The starting design was a 125-residue nanobody modelled against a VRR-NUC domain-containing protein.

Target sequence: MGMRGQYKNKRDLNEPEIFAELRAYGLSVYSMDRPADALVGFMGRSYLVEVKGLKGKLTTPQETFLEGWKGDFTILRTVEDAASFARAVRAGGPVKFVEHRGVIS

Starting design: QVQLQESGGGLVQAGGSLRLSCAASGRTRIIKIIGWFRQAPGKEREFVATINWGDGSTYYTDSVKGRFTISRDNAKNTVYLQMNSLKPDDTAVYYCAANLYYTPFGISEVDYSYWGQGTQVTVSS

Co-folded model of the target and the binder:
Amino acid sequence: MGMRGQYKNKRDLNEPEIFAELRAYGLSVYSMDRPADALVGFMGRSYLVEVKGLKGKLTTPQETFLEGWKGDFTILRTVEDAASFARAVRAGGPVKFVEHRGVIS
Amino acid sequence: QVQLQESGGGLVQAGGSLRLSCAASGRTRIIKIIGWFRQAPGKEREFVATINWGDGSTYYTDSVKGRFTISRDNAKNTVYLQMNSLKPDDTAVYYCAANLYYTPFGISEVDYSYWGQGTQVTVSS
Repeated sequence: MGMRGQYKNKRDLNEPEIFAELRAYGLSVYSMDRPADALVGFMGRSYLVEVKGLKGKLTTPQETFLEGWKGDFTILRTVEDAASFARAVRAGGPVKFVEHRGVIS
Repeated sequence: QVQLQESGGGLVQAGGSLRLSCAASGRTRIIKIIGWFRQAPGKEREFVATINWGDGSTYYTDSVKGRFTISRDNAKNTVYLQMNSLKPDDTAVYYCAANLYYTPFGISEVDYSYWGQGTQVTVSS
């Protein structure tokens, strides 16, 4: 019984595990209130990261922010998403489109 | 807030061509990426192609490379999917979808916030 089982609905809350996975890949993670849940850094680049449940959608305020935003913004829903994102970030450069679990040829 | 409408589907013989359109309306300024997905009977919906609304860059799934071309018109509210050398395996309902942010996960359907209702493409042998 891990400490994860003490939290609310396990489908809705993966933020601590997601951030831990990003850090395990050597990325910096700075928690924020807005415009996203975290600012993630690696090798001179910064990324906005939002954590949501498996079916979570953008809110109206988030859509408004994104209308003017021209940088990266990524929603992570699972620890596997975090690992895939971290691998893409560590590869550097423009990221080829990647399914959350793997590789796009 | 965004409405997407596909058109241009139909019945075509193998080796033929079709051009699909995806017309966007409403709050179109929030769109960052338009993608095409398709769903064949009994299968999960799969990624086909994307176009970046800002720089026009494109990406294709392997099974359509060299046969399909995604493009955007000068008005920037309509995206096209030109489908050449069609095969029976291309038979599916084709959906366009809008992603509101730039992400490494741009081919995953869960990243697309707004969806069209689909247009049927049937390729006969």

All structures were predicted, and every binding outcome was computed from them rather than measured. Numbering runs sequentially along each chain and follows no antibody scheme.

CDR3 formed most of the interface. Binder Y101 lay against the hydrophobic target residues L58, L66, F73 and I75, binder Y102 paired its backbone with target F73, and binder P104 and F105 met target F85. In CDR1, R27, R29 and I30 gathered around E67 on a target helix, while Y59 of CDR2 reached the target's C-terminal tail.

The R27E/Y102E mutant was predicted to bind far less avidly than the parent sequence, here the starting design. Binder R27 had formed a salt bridge with target E67, which glutamate would probably repel, and Y102E placed a charge beside target F73. No reliable pose emerged, so the two effects could not be separated.

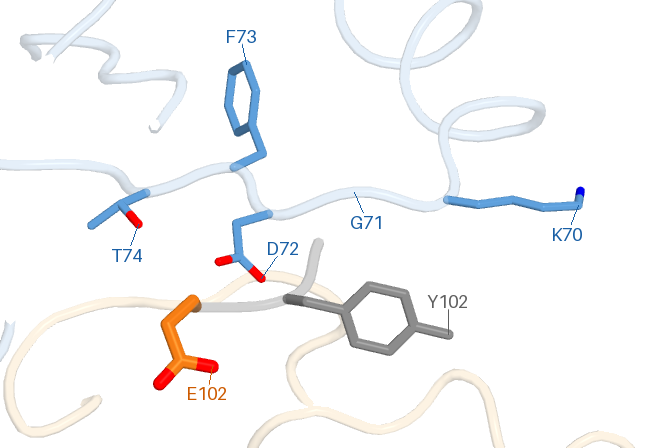
Y102E near target K70, G71, D72, F73 and T74, with the old side chain gray, the new one orange and target residues blue. In every panel, a dashed line is a polar contact in that particular model; the text follows the consensus of the predictions, so the two can differ.

With I107L and Y114H, the modelled binder held the target much less firmly. Binder I107 had rested on target F97 and I104, and binder Y114 had hydrogen-bonded to target E63. The shorter histidine may not reach E63, but the mutant could not be placed with confidence.

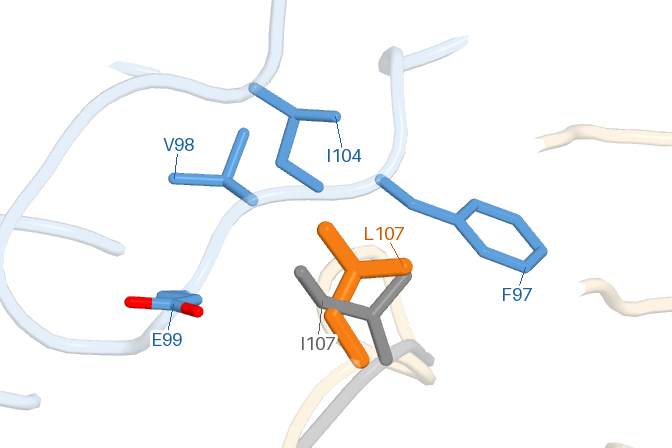
I107L laid onto the parent's pose, with target F97, V98, E99 and I104.

N99L with S113D amounted to a predicted upgrade to binding. Binder D113 settled against target L58, which serine had only grazed, despite the like charge of target E63 nearby. Binder P104 also gained a backbone hydrogen bond with target E99. Binder position 99 made no steady contact before or after, so any effect of leucine was presumably indirect. This mutant became the parent sequence.

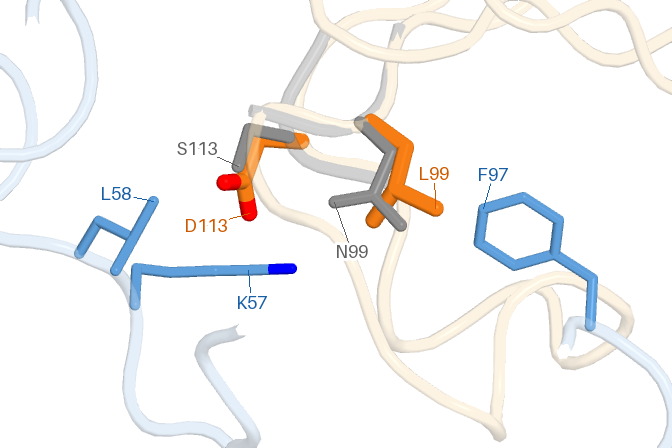
S113D and N99L, with target K57, L58 and F97.

R29K and I107V were evaluated next, and gave a binder predicted to be about as tight as the parent sequence. Binder K29 only brushed target E67, and the smaller V107 drew back from target V98 and E99. A new salt bridge between binder D111 and target R77 may have offset these losses. Neither substitution was kept.

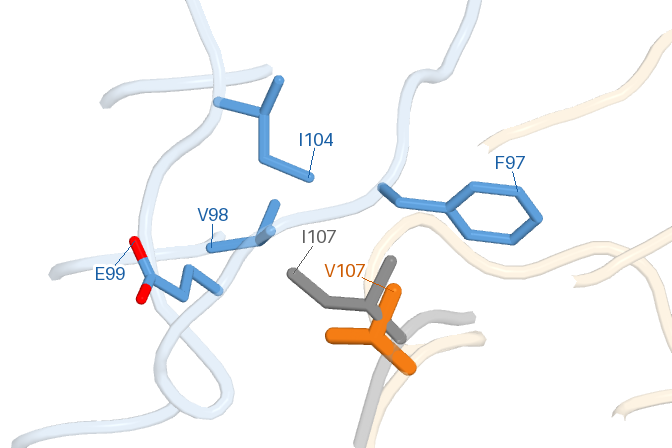
I107V, with target F97, V98, E99 and I104.

With R27K, Y102W, F105D and D113S, computed binding came out far weaker than for the parent sequence. Binder F105 had covered a patch including target T74, L76 and F85, which aspartate abandoned, plausibly because burying a charge there is costly. The pose shifted, binder K27 kept the salt bridge to target E67 but not the hydrogen bond to T64, and binder S113 scarcely reached target L58.

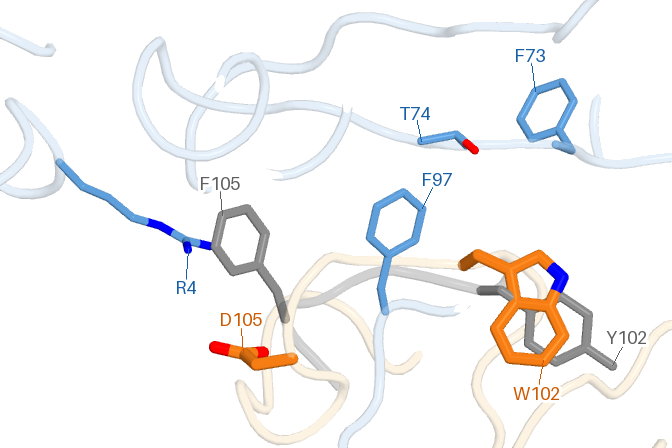
Y102W and F105D, with the parent laid onto the new pose and target R4, F73, T74 and F97 drawn.

When edited by T103S, G106R, S108G and D113E, the binder was expected to bind more strongly. Binder S103 kept the hydrogen bond to target T74 and added others to the backbones of F73 and V98. Binder R106 took over from S108 in lying against target R101. The longer E113 reached target K57 and hydrogen-bonded to the backbone of L58. No single substitution could be credited, and all four entered the parent sequence.

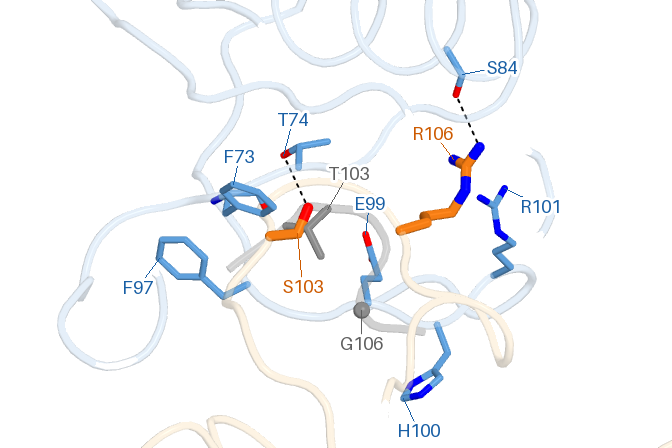
T103S and G106R, with target residues including F73, T74, F97 and R101.

The L99W/S103I/P104F/I107W mutant was predicted to bind far less avidly than the parent sequence. S103I removed the hydroxyl that had bonded to target T74, and three new aromatic side chains may have overcrowded CDR3. Without a dependable pose, this remained conjecture.

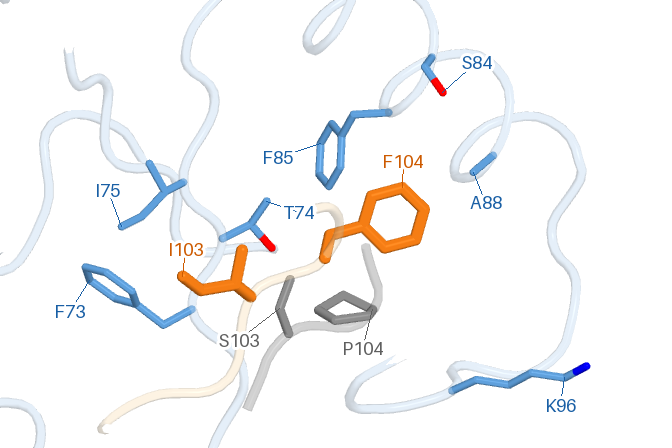
P104F and S103I laid onto the parent's pose, with target residues including F73, T74, F85 and A88.

With R106D and I107W, the binder held the target much less firmly in the prediction. Binder D106 left target R101 for E99 and H100, W107 made a backbone hydrogen bond to target H100, and binder F105 lost target D81. Placing aspartate beside the acidic E99 may have cost more than the new contacts returned.

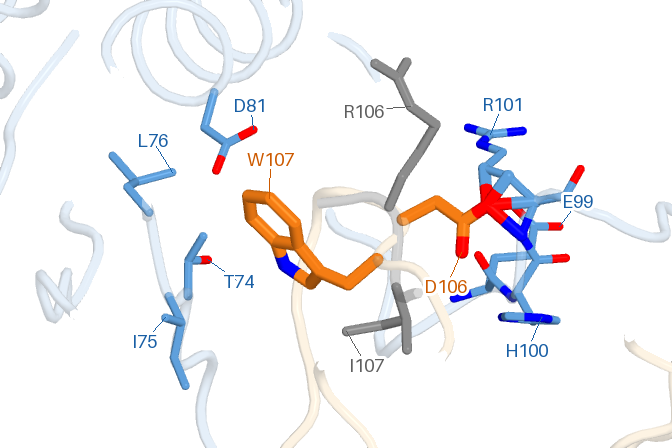
R106D and I107W, with target residues including D81, E99, H100 and R101.

I30Y with E113D represented a large downgrade to predicted binding, and yielded no trustworthy pose. Binder I30 had lain against target E67, and the shorter acid at 113 risked losing the hydrogen bond to target L58. Since an earlier parent had accommodated D113, the bulky tyrosine was the likelier cause.

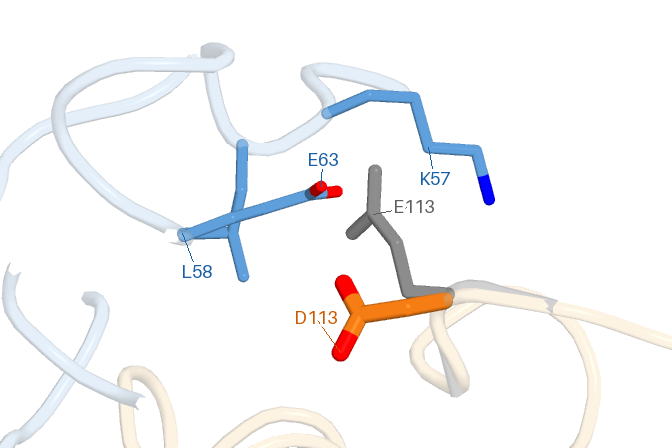
E113D laid onto the parent's pose, with target K57, L58 and E63.

Evaluation of R27K, Y59F, Y112R and Y114R predicted a far looser binder than the parent sequence. The new arginines made no steady contacts, whereas binder Y112 had leaned on target H100 and binder Y114 had hydrogen-bonded to target E63. The pose moved, and binder K27 paired with target E63 instead of E67.

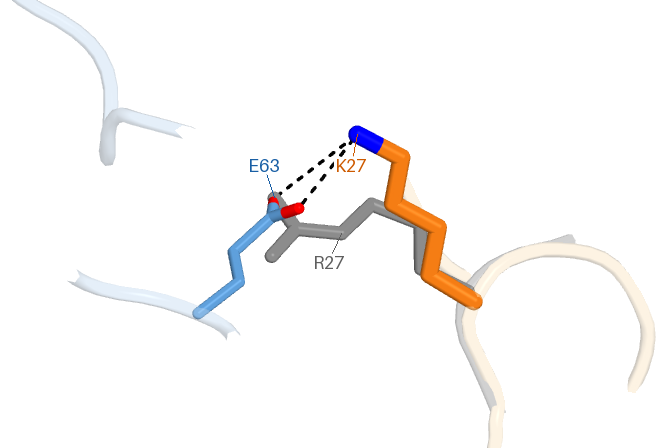
R27K and target E63, with the parent laid onto the new pose.

With R29K and Y112E, modelled binding came out far weaker than for the parent sequence. The binder shifted, losing the salt bridge from its R29 to target E67 and the contact of its Y112 with target H100. R29K had been tolerated in an earlier background, which pointed tentatively to the loss of the aromatic ring.

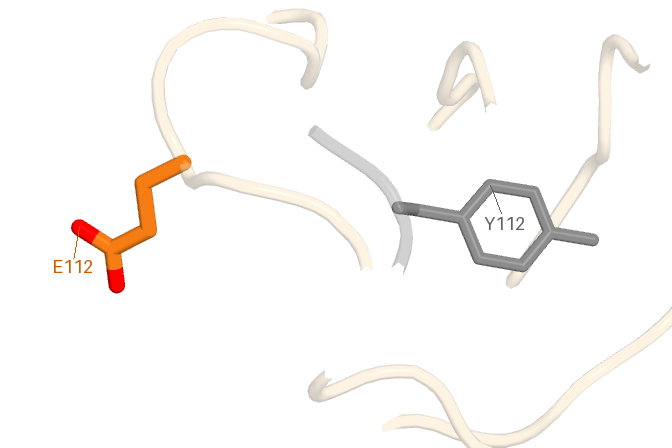
Y112E, with the parent laid onto the new pose and no target residue close enough to draw.

Given R106G and E113S, the binder was predicted to bind less strongly. Both substitutions restored starting residues. Glycine had no side chain to lay against target R101, and serine gave up target K57 and the hydrogen bond to L58, suggesting that reach mattered at one or both positions.

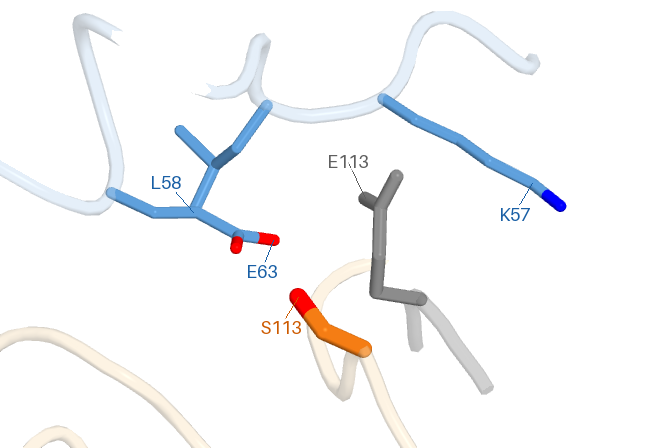
E113S, with target K57, L58 and E63.

The R29N/L99S mutant was predicted to bind much less avidly than the parent sequence. Binder N29 replaced the salt bridge to target E67 with a neutral hydrogen bond. Binder S99 made no steady contact, yet binder F105 lost target T74 and L76, hinting that leucine had supported the shape of CDR3.

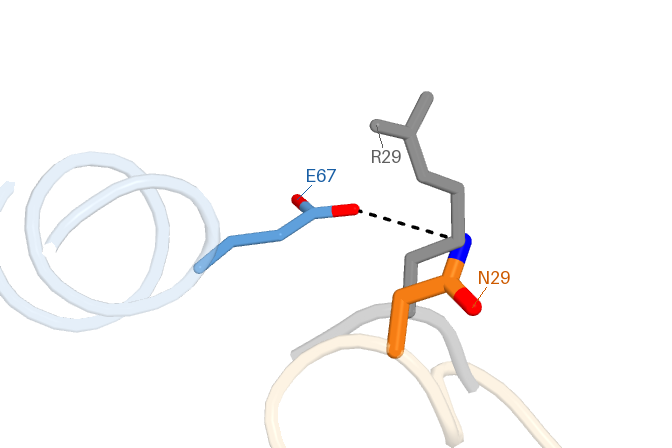
R29N, with target E67.

With Y101F and Y102L, the modelled binder held the target about as firmly as before. Binder F101 kept the contacts with target L58, L66, F73 and I75, so the hydroxyl appeared dispensable in this hydrophobic patch. Binder L102 preserved both the backbone pairing with target F73 and the contact with F97. The parent sequence was retained.

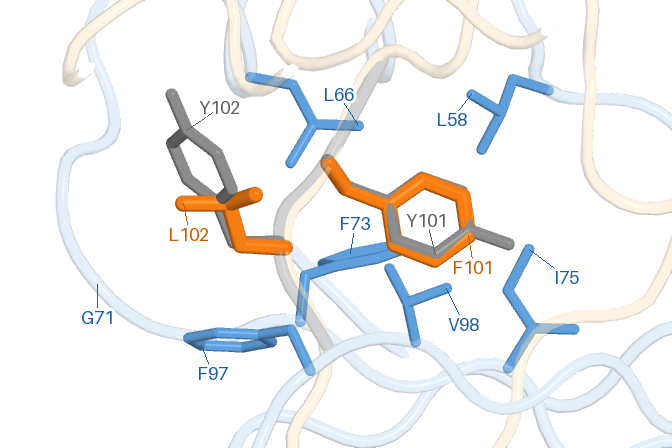
Y101F and Y102L, with target residues including L58, L66, F73, I75 and F97.

Y59N with I107K counted as a computed downgrade to binding. Binder N59 gained a hydrogen bond to target E99, and the backbone of K107 gained one to target H100, but binder R106 lost its contact with target R101. The added positive charge may have displaced that neighbouring arginine.

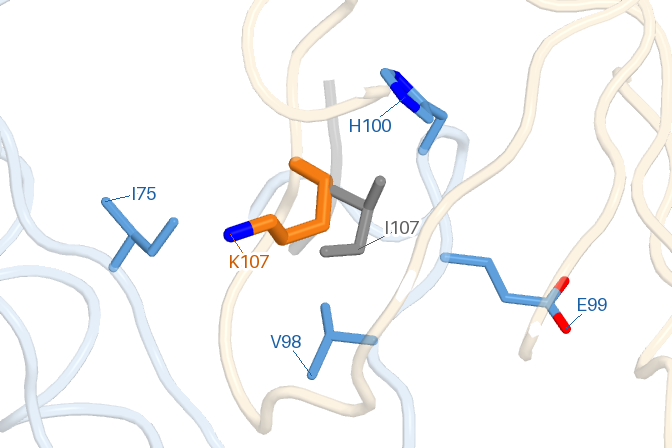
I107K, with target I75, V98, E99 and H100.

I30H, K32W, R106K and Y112D were evaluated together, and the resulting binder was predicted to be far looser than the parent sequence. The replaced residues had engaged target E67, the L66 backbone, R101 and H100, respectively. The model found no convincing pose, leaving the individual effects unresolved.

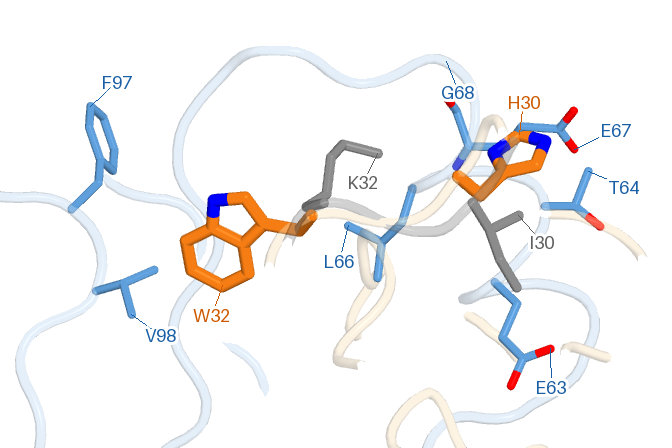
K32W and I30H laid onto the parent's pose, with target residues including E63, T64, L66 and E67.

With S103D and P104R, predicted binding came out weaker than for the parent sequence. Binder R104 formed a salt bridge with target D72, but approached the like-charged target R45 and lost proline's contacts with target Y47 and V95. Binder D103 still bonded to target T74, though no longer to F73 or V98. The ion pair apparently did not repay these losses.

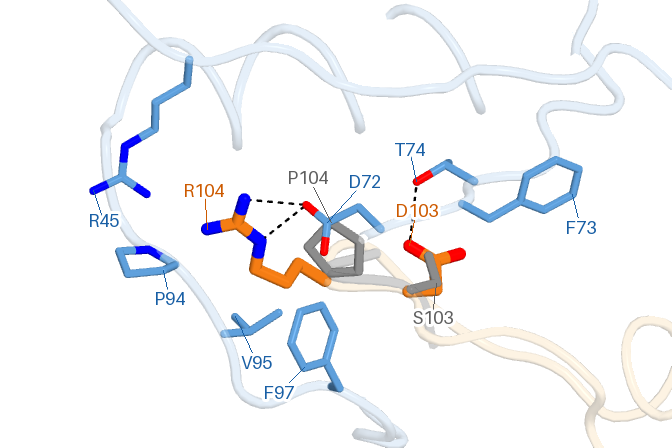
P104R and S103D, with target residues including R45, D72, T74 and V95.

When edited by P104I and F105V, the binder was expected to bind more strongly. Binder I104 kept target Y47, D72 and V95 and added F85 and F97. Its backbone, which unlike proline's carries an NH, also hydrogen-bonded to target T74. The smaller binder V105 retained target T74, S84 and F85 while releasing L76 and D81. Fuller hydrophobic packing at 104 plausibly outweighed that loss, although neither substitution was tested alone. Both entered the parent sequence.

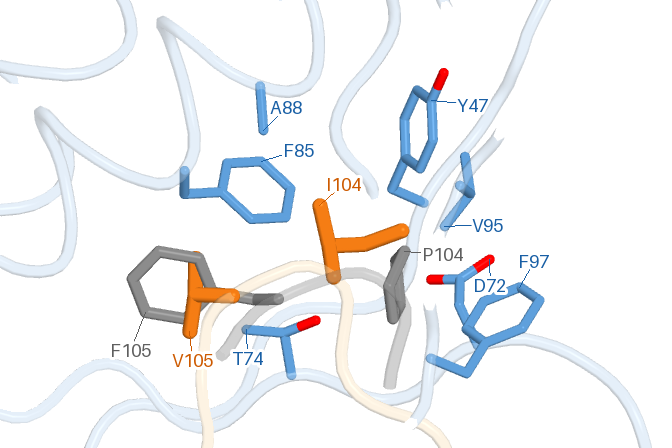
P104I and F105V, with target Y47, D72, T74, F85, A88, V95 and F97.

The S103T/R106G mutant was predicted to bind less avidly than the parent sequence. Binder T103 restored a hydrogen bond to target T74 that S103 had lost in the new parent, but binder G106 hardly reached target R101. Binder K32, Y59 and Y102 also lost contacts with target W69, H100 and F97, respectively. The result again suggested a contribution from R106.

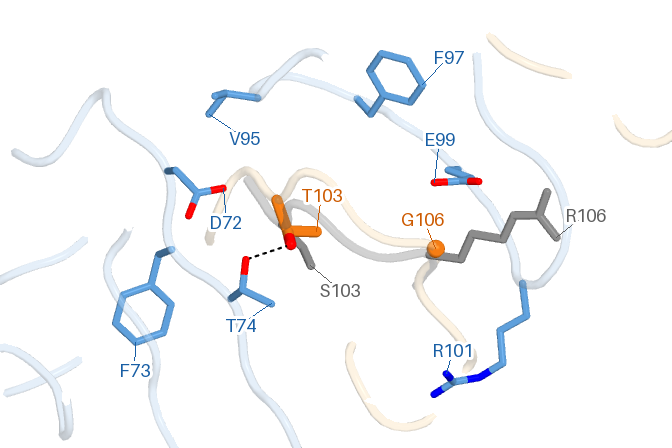
S103T and R106G, with target residues including D72, T74, F97 and R101.

The best design overall was the P104I/F105V mutant, which had a confidently modelled interface and was predicted to bind far more strongly than the starting design. It differed from the start only in CDR3, by N99L, T103S, P104I, F105V, G106R, S108G and S113E.

Final design: QVQLQESGGGLVQAGGSLRLSCAASGRTRIIKIIGWFRQAPGKEREFVATINWGDGSTYYTDSVKGRFTISRDNAKNTVYLQMNSLKPDDTAVYYCAALLYYSIVRIGEVDYEYWGQGTQVTVSS

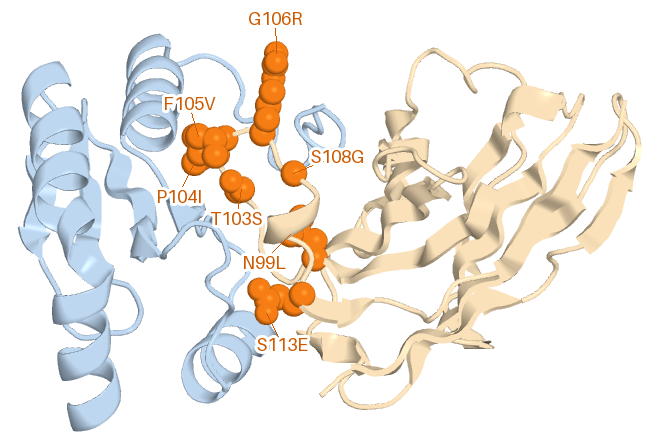
The final complex, with the target pale blue, the binder pale orange and side chains that differ from the start as orange spheres.

Because substitutions always came in groups, the preferences at single positions were inferences. The predictions favored a hydrophobic CDR3 core: tyrosine or phenylalanine at binder 101 against target L58, L66, F73 and I75, tyrosine or leucine at binder 102 along target F73, and isoleucine and valine at binder 104 and 105 around target F85. Around this core they favored binder L99, a small serine at 103, R106 against target R101, and a glutamate at 113 long enough to reach the backbone of target L58. They also favored keeping binder Y112 and Y114 on target H100 and E63, binder R27 and R29 paired with target E67, and binder K32 bonded to the target backbone. They disfavored designs with charges at binder 102 to 105, acids at 27, 106 or 112, bulky rings at 30, 32 or 107, or no arginine at 106.